Mutating an antibody Fv against a Nocardioides XRE family regulator

The target, an XRE family transcriptional regulator from Nocardioides (possibly one domain of it): MATPEHVLMSDAIFLSMSGEGRRLRERADVSVPEVAAAAGTDVLTLLRWETGQVLPSGSQSMDWARVVHVLRCREPASHDALDGSCPCS

The starting Fv: VH: QVQLQETGGGLVQPGGSMKISCVTSGFELSKYSMSWVRQSPGKGLEWVAEIANPDLGYTTYYAPSVKGRFTVSRDDSQNMVYLQMNNLRAEDTGIYYCAQNDKEIWGFAYWGQGTTVTVSS VL: DIVLTQTPLTLPVSPGQRATISCRASQSVTSEGFRFLNWYQQKPGQPPKLLVHAGSNLASGVPARFSGSGSGTDFTLTIHPVEPEDFATYYCQQTLFLPPTFGGGTKLEIK

The predicted pose of the binder on its target:
Amino acid sequence: MATPEHVLMSDAIFLSMSGEGRRLRERADVSVPEVAAAAGTDVLTLLRWETGQVLPSGSQSMDWARVVHVLRCREPASHDALDGSCPCS
Amino acid sequence: QVQLQETGGGLVQPGGSMKISCVTSGFELSKYSMSWVRQSPGKGLEWVAEIANPDLGYTTYYAPSVKGRFTVSRDDSQNMVYLQMNNLRAEDTGIYYCAQNDKEIWGFAYWGQGTTVTVSS
Amino acid sequence: DIVLTQTPLTLPVSPGQRATISCRASQSVTSEGFRFLNWYQQKPGQPPKLLVHAGSNLASGVPARFSGSGSGTDFTLTIHPVEPEDFATYYCQQTLFLPPTFGGGTKLEIK
């Protein structure tokens, strides 16, 4: 079962406000331009999301929410302490 | 050819209200965030407000000096951007420019000619 | 808010000479190798005109005698050689942090 959009957006907002979205991208060794392209946005917008200056909102932000969800699910620890339902890429 | 033209400026008393407009042409307005920037002899250039394009949810942002008093809005079908200014103060006096945000430049690629707002008793 | 301090406030130069204008930010406006610092030219009665973006990229139609350099907190606009049409006021702008902010301006004057 795919993660509902409202859960993805809520997670993205948390990752934005906490700064963990940047740390997640850095741990995955993925560049800012790569994530911006995957989210259908530009470098400045992505940096503002990652630092919490702009919170994700609207349909374009959903693409970023899906990207960070995939990155989080790719980390080994993301599957360990929870259920088994993380939909990874 | 990108064109931006501001209208609606004039003289207003402190505490008063005014709405200024930006007529756009030569580009698809719905693809761009738009900003208002003002300029005064005492304070120079000051970003005032921004309204995001529809794909970013029409989100609005304001300078601290105007937050709660000013409202930016847009009507993409009419190629219009607006700035409603309430509870105006003397320090709001200046030339108000409409500017196109450019995601490739990370800045203001095109500016209008400006409309003058004077807040004076 | 990020403060941008431009020096000098007024820069007298003769045509043919080099003009160097400095912009110092109160904190770094470079992030992930990208520079979020622009330069604008403004002549009396006109709106600002973009000259340089991303620290060093010339806007379309801007002559090669203009150049931008720097990173982090320290940025420079250089005009060499200065031409008569270059006498104007120059502003730097950072866009990394909301609100975007401008420097106080540098007026390039004929010496």
């Amino acid at each position: 079962m795919a993660t509902p959009e409202h859960v993805l957006m809520s997670d993205a907002i948390f990752l934005s406000m906490s700064g963990e979205g940047r740390r997640l991208r850095e741990r995955a060794d993925v560049s800012v331009p790569e994530v911006a392209a995957a989210a259908g946005t530009d470098v400045l917008t992505l940096l503002r999301w990652e630092t919490g200056q702009v919170l994700p909102s609207g349909s374009q932000s959903m693409d970023w929410a899906r990207v960070v969800h995939v990155l989080r699910c790719r980390e080994p620890a993301s599957h360990d302490a929870l259920d088994g339902s993380c939909p990874c890429s | 050819q990108v064109q931006l033209q501001e209208t609606g400026g004039g003289l207003v008393q402190p505490g008063g209200s005014m709405k200024i407009s930006c007529v756009t042409s030569g580009f698809e307005l719905s693809k761009y965030s738009m900003s208002w920037v003002r300029q005064s002899p005492g304070k120079g250039l000051e970003w005032v407000a921004e309204i995001a394009n529809p794909d970013l949810g029409y989100t609005t942002y304001y300078a601290p000096s105007v937050k709660g008093r000013f409202t930016v809005s847009r009507d993409d079908s009419q190629n219009m951007v607006y700035l409603q200014m309430n509870n105006l103060r003397a320090e709001d006096t200046g030339i108000y420019y409409c500017a196109q945000n450019d995601k490739e430049i990370w800045g203001f690629a095109y500016w209008g000619q400006g409309t003058t707002v004077t807040v004076s008793s | 808010d990020i403060v941008l301090t431009q020096t000098p406030l007024t820069l007298p130069v003769s045509p043919g000479q080099r003009a160097t204008i400095s912009c110092r930010a109160s904190q770094s406006v470079t992030s992930e190798g990208f520079r979020f610092l622009n330069w604008y030219q403004q002549k009396p009665g006109q709106p600002p005109k973009l000259l340089v973006h991303a620290g060093s990229n010339l806007a379309s139609g801007v002559p090669a005698r203009f150049s931008g350099s720097g990173s982090g907190t320290d940025f420079t606009l250089t005009i060499h050689p200065v031409e008569p049409e270059d006498f104007a006021t120059y502003y730097c702008q950072q866009t990394l942090f909301l609100p975007p902010t401008f420097g106080g301006g540098t007026k390039l004057e004929i010496k």

The site centered on target residues D42 to R48, flanked by R25, V32 and P33 and by the stretch from Q53 to Q60. HC and LC mark the antibody's heavy and light chains, each numbered sequentially; residues without a chain label belong to the target. At the start, LC CDR-L1 met R25 and the hydrophobic P33, V43, L44 and L47, while the LC CDR-L3 backbone hydrogen-bonded to R48 and Q53. HC CDR-H2 reached Q60, and HC CDR-H3 lay against D42, V43 and L44.

Nothing here was measured: all structures and binding effects were computational predictions. Each step was made on, and compared with, the best design so far.

1. According to the structural model, HC D55T + LC L96D greatly decreased binding. Both original residues had hydrogen-bonded through their backbones, HC D55 to Q60 and LC L96 to Q53. The variant had no reliable pose, so neither mutation could be singled out.

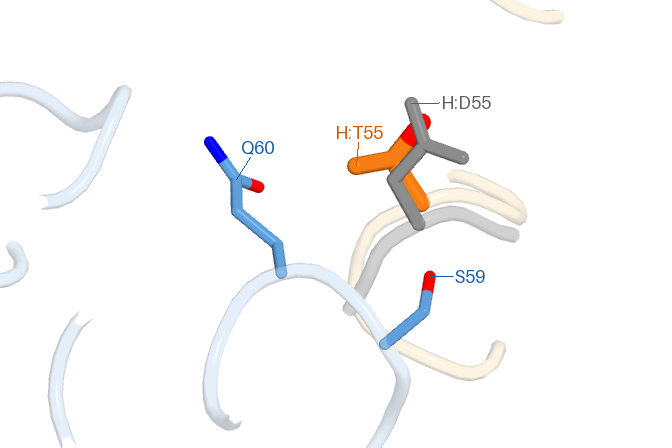
HC D55T near target S59 and Q60, overlaid on the earlier pose, with the old side chain gray, the new one orange and the target blue. Throughout, dashed lines are the polar contacts of just the one model drawn; the text goes by what most predictions agree on, which may be fewer bonds.

2. The predicted effect of HC L56F + LC E32I on binding was strongly detrimental. The phenylalanine kept Q60 and added T45, W49 and a backbone hydrogen bond to S57. The isoleucine touched V32 and L47 but could not replace the salt bridge from LC E32 to R25, a loss that may have outweighed the extra packing.

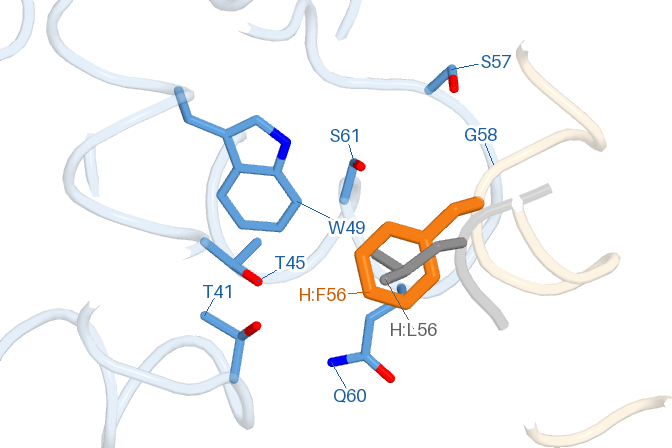
HC L56F with target T45, W49, S57 and Q60.

3. For HC G57E + LC F36V, the computed verdict was strongly destabilizing for binding. The glutamate gained a hydrogen bond to S59, but neighboring HC D55 lost its bond to Q60. LC F36 had covered L44 and L47, whereas valine only grazed L44, probably too short for that patch.

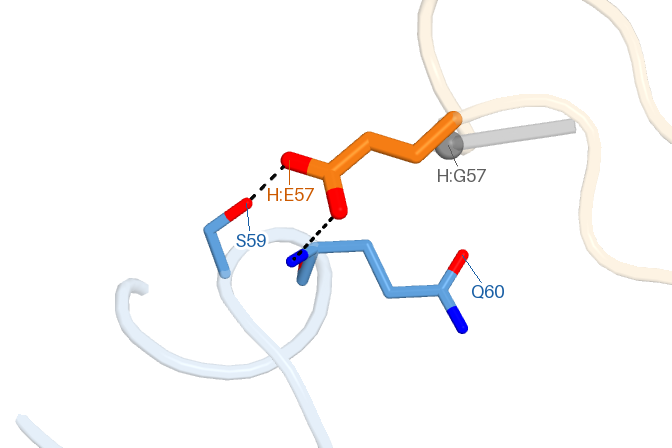
HC G57E with target S59 and Q60, the old binder overlaid on the new pose.

4. In the model, LC F36A + LC L98F sharply decreased binding, and no dependable pose emerged. Alanine removed the ring that had covered L44 and L47, while phenylalanine added bulk where LC L98 had rested on R48. Either could have been responsible.

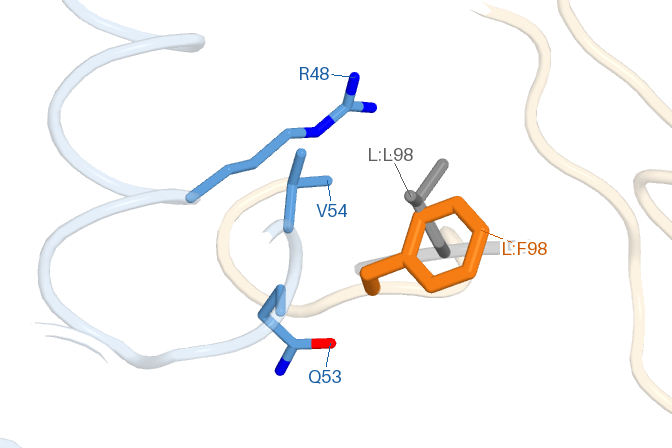
LC L98F with target R48, Q53 and V54.

5. The modelled effect of HC L56T + HC G57K + LC L96I was very unfavorable. HC L56 had packed against Q60, HC G57 had brushed S57 and G58, and LC L96 had bonded to Q53. The variant could not be placed with confidence, leaving the cause open.

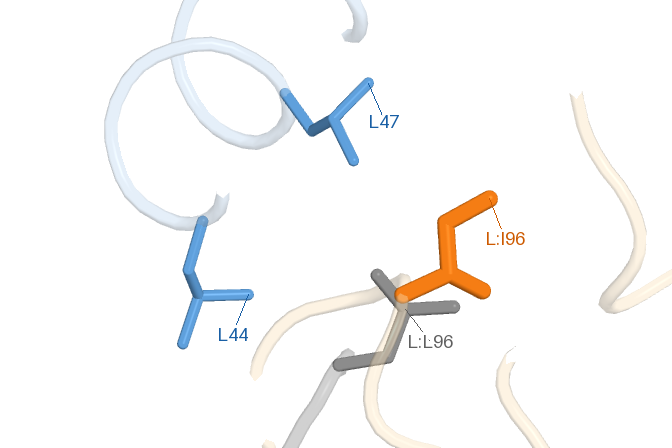
LC L96I with target L44 and L47.

6. HC K103H + LC F36A + LC T95G came out as strongly destabilizing for predicted binding. These positions had contacted D42, the L44/L47 patch and R48, respectively. No trustworthy pose remained, though shrinking two side chains at the center of the site was a plausible cause.

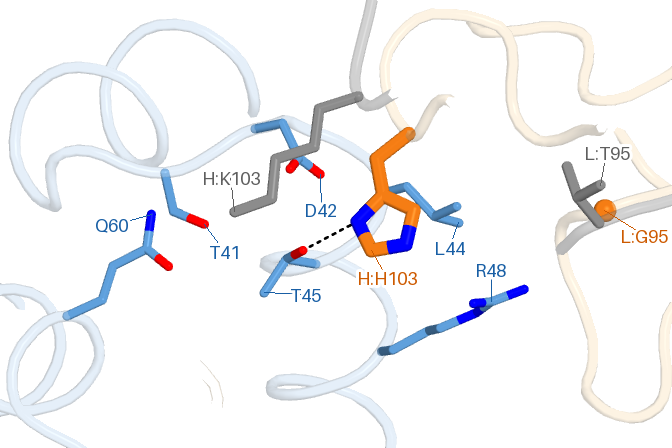
HC K103H and LC T95G with target D42, L44, T45 and R48.

7. According to the model, HC T59I + LC T95S + LC L96I greatly decreased binding, again without a credible pose. HC T59 had only skimmed S57, but the LC residues had supplied backbone bonds to R48 and Q53. Side chains can influence such bonds through loop shape, which may have mattered here.

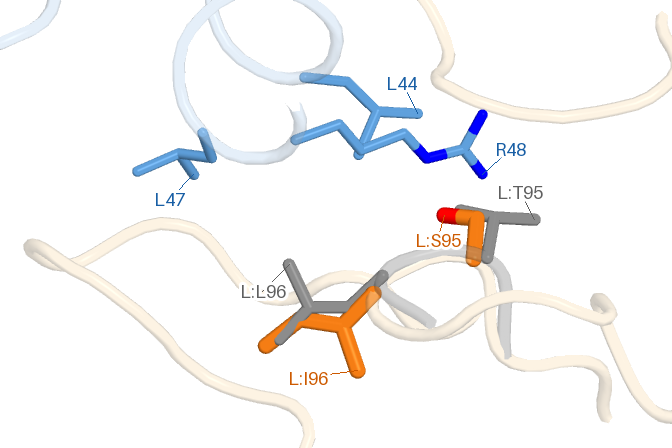
LC L96I and LC T95S near target L44, L47 and R48, overlaid on the earlier pose.

8. The predicted effect of HC S33D + HC I105E + LC S31T was about neutral. Neither HC position had a lasting target contact before or after. Threonine's methyl group firmed up a faint contact with L47, and HC L56 picked up W49, without an evident benefit.

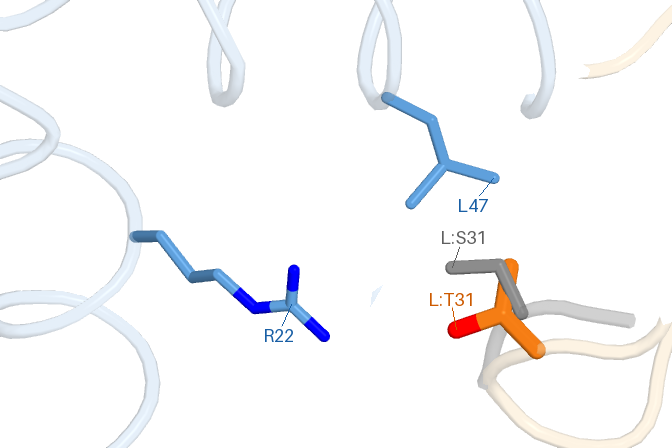
LC S31T with target R22 and L47.

9. The computed verdict on HC D55E + HC G57P + LC P100V was destabilizing for binding. Proline packed against S57 and G58, but the glutamate lost the backbone bond to Q60, and LC position 100 stayed marginal to R48. A longer side chain and a stiffer loop may have spoiled the HC backbone's fit.

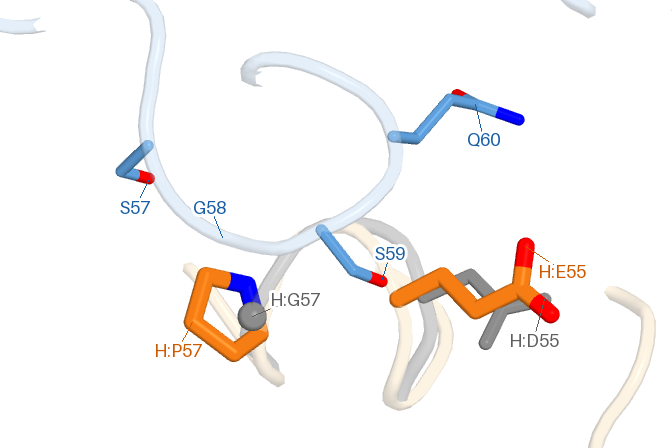
HC D55E and HC G57P with target S57, G58, S59 and Q60.

10. In the model, HC L56H + HC K103N left binding essentially unaffected. Histidine still lay against Q60 and asparagine against D42. The lysine had formed no salt bridge with D42, which may explain why its charge seemed dispensable.

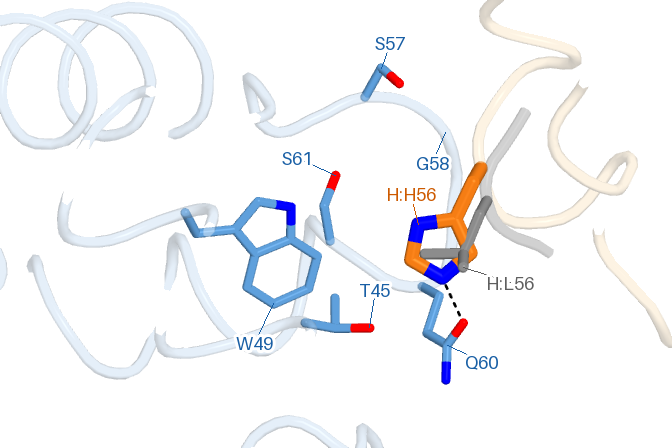
HC L56H with target T45, W49, S57 and Q60.

11. The predicted effect of LC S31Y + LC F36Y + LC L98E was severely detrimental, with no reliable pose. The mutations put a large ring near R22 and L47, a hydroxyl at the L44/L47 patch and an acid where leucine had packed on R48. Their separate costs could not be resolved.

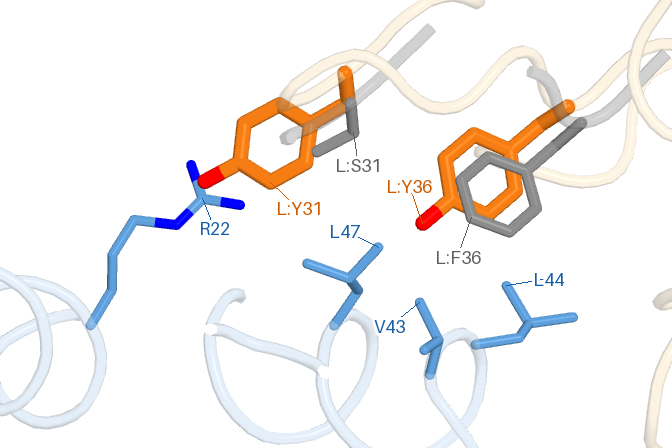
LC S31Y and LC F36Y near target R22, V43, L44 and L47, overlaid on the earlier pose.

12. HC D55G + HC K103G was computed to be stabilizing for binding and became the best design so far. HC G55 made backbone-to-backbone bonds with both S59 and Q60, where aspartate had bonded only to Q60, and HC L56 reached W49. HC G103 all but let go of D42. Glycine's flexibility may have let CDR-H2 settle closer, although the two mutations were not tested apart.

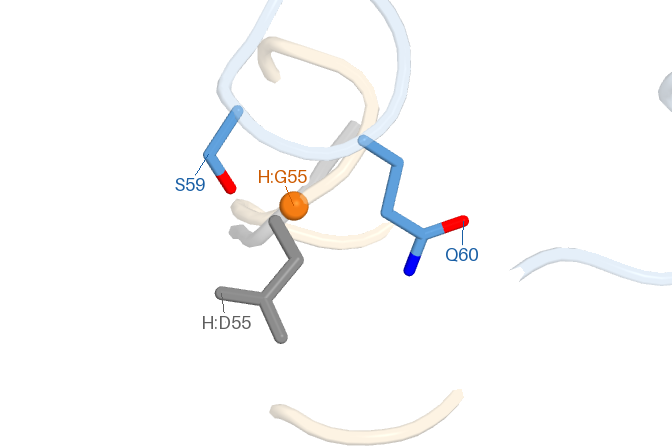
HC D55G with target S59 and Q60.

13. According to the structural model, HC G55A + HC W106I greatly decreased binding. Alanine kept the backbone bonds to S59 and Q60 and even added contacts there. Isoleucine kept L44 but lost the tryptophan's contact with V43. These modest changes did not explain so large a drop.

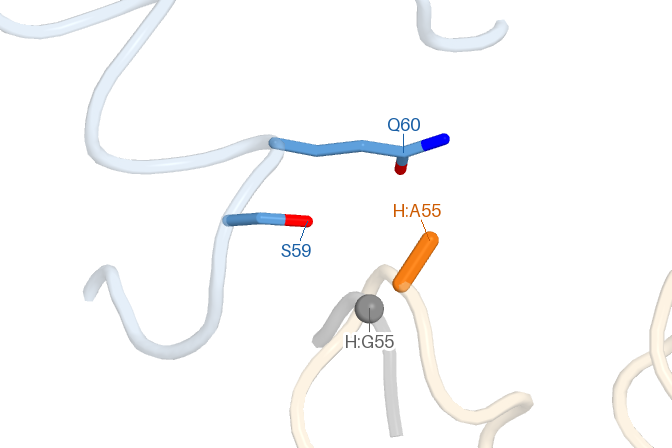
HC G55A with target S59 and Q60.

14. The predicted effect of HC W106S + LC T95V + LC P100V was favorable, and all three were carried forward. Serine gave up V43 and only brushed L44. LC V95, with a methyl in place of threonine's hydroxyl, now packed on L44 and kept the backbone bond to R48, while LC V100 remained peripheral. Valine plausibly took over covering L44, though its contribution was not isolated. Losing the tryptophan alone therefore seemed an unlikely explanation for step 13.

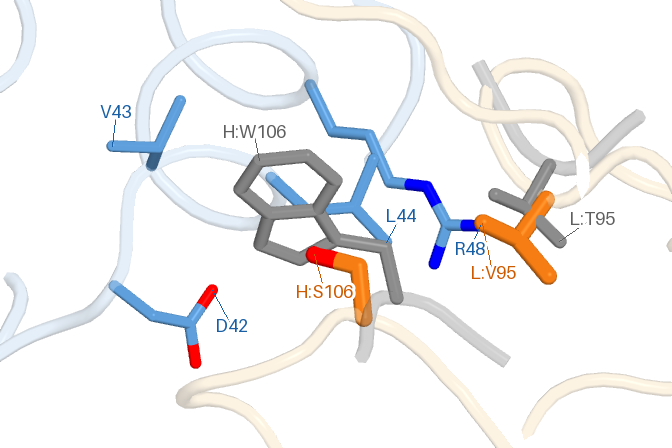
LC T95V and HC W106S with target D42, V43, L44 and R48.

15. For LC E32D + LC F36L, the computed verdict was roughly neutral for binding. Aspartate kept the R25 salt bridge but lost L47, and leucine still covered L44 and L47. Elsewhere, LC L96 and LC L98 lost their bonds to Q53, and LC L98 left R48. New contacts, including a salt bridge from HC E50 to R48, may have compensated.

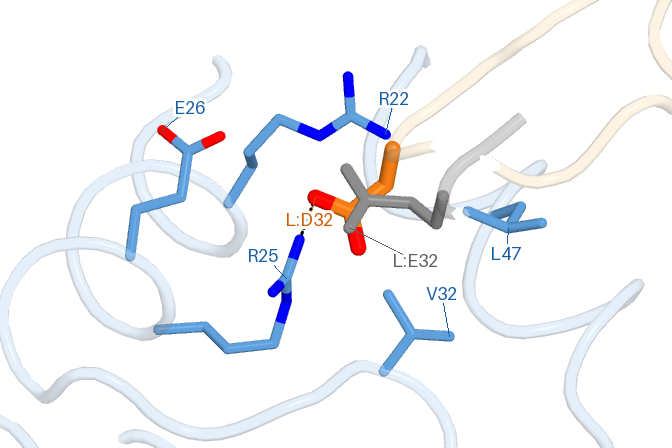
LC E32D with target R25, E26, V32 and L47.

16. In the model, HC N53S + LC S31L left binding about the same. HC position 53 remained at the fringe of Q60, while leucine packed against L47, which serine had only grazed. As in step 8, more contact there brought no clear gain.

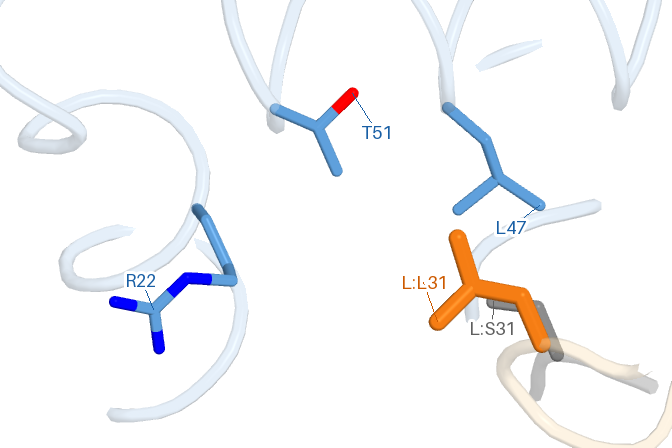
LC S31L with target R22, L47 and T51.

17. The predicted effect of LC S31L + LC F97V was detrimental. Leucine again packed on L47, and LC position 97 had only slight contact with Q53 before and after. Since LC S31L had been tolerated in step 16, suspicion fell on LC F97V. The contacts did not show why, but the ring may have supported its loop.

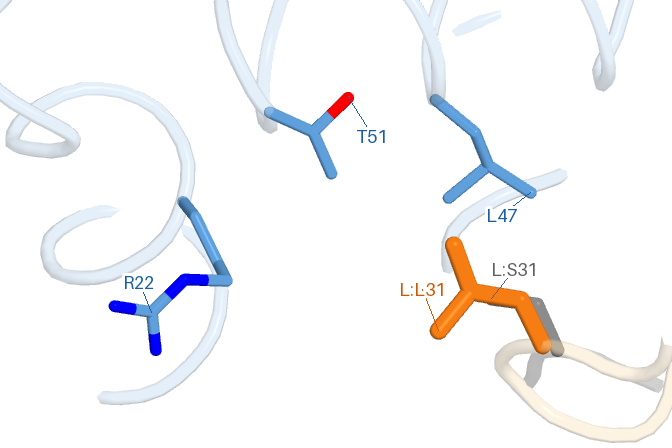
LC S31L with target R22, L47 and T51.

The best design overall came from step 14 and carried HC D55G + HC K103G + HC W106S + LC T95V + LC P100V. Its predicted binding was far better than the start's, with a confidently modelled interface.

The final Fv: VH: QVQLQETGGGLVQPGGSMKISCVTSGFELSKYSMSWVRQSPGKGLEWVAEIANPGLGYTTYYAPSVKGRFTVSRDDSQNMVYLQMNNLRAEDTGIYYCAQNDGEISGFAYWGQGTTVTVSS VL: DIVLTQTPLTLPVSPGQRATISCRASQSVTSEGFRFLNWYQQKPGQPPKLLVHAGSNLASGVPARFSGSGSGTDFTLTIHPVEPEDFATYYCQQVLFLPVTFGGGTKLEIK

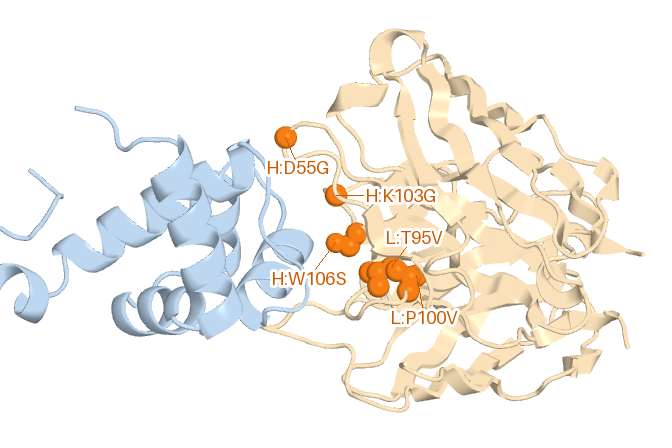
The final complex, with the target pale blue, the binder pale orange and the mutated side chains as orange spheres.

The predictions favored hydrophobic cover for the target's P33, V43, L44 and L47, supplied by LC F34, phenylalanine or leucine at LC 36, and valine at LC 95. They also favored an acid at LC 32 facing R25, despite nearby E26. R48 and Q53 were met by the CDR-L3 backbone, with LC L98 packed on R48. On the HC side, the preferred arrangement had glycine at 55 pairing with the S59/Q60 backbone, HC L56 against T45, W49 and Q60, and HC Y61 on V54. Large side chains at HC 103 and HC 106 were not required.

The predictions disfavored variants that put alanine, valine or tyrosine at LC 36, removed the LC 32 acid, shrank LC 95, or replaced HC G57 or any of LC 96 to 98. All of these mutations came in combinations, so they are cautions rather than rules. Extra contacts alone did not reliably improve predicted binding.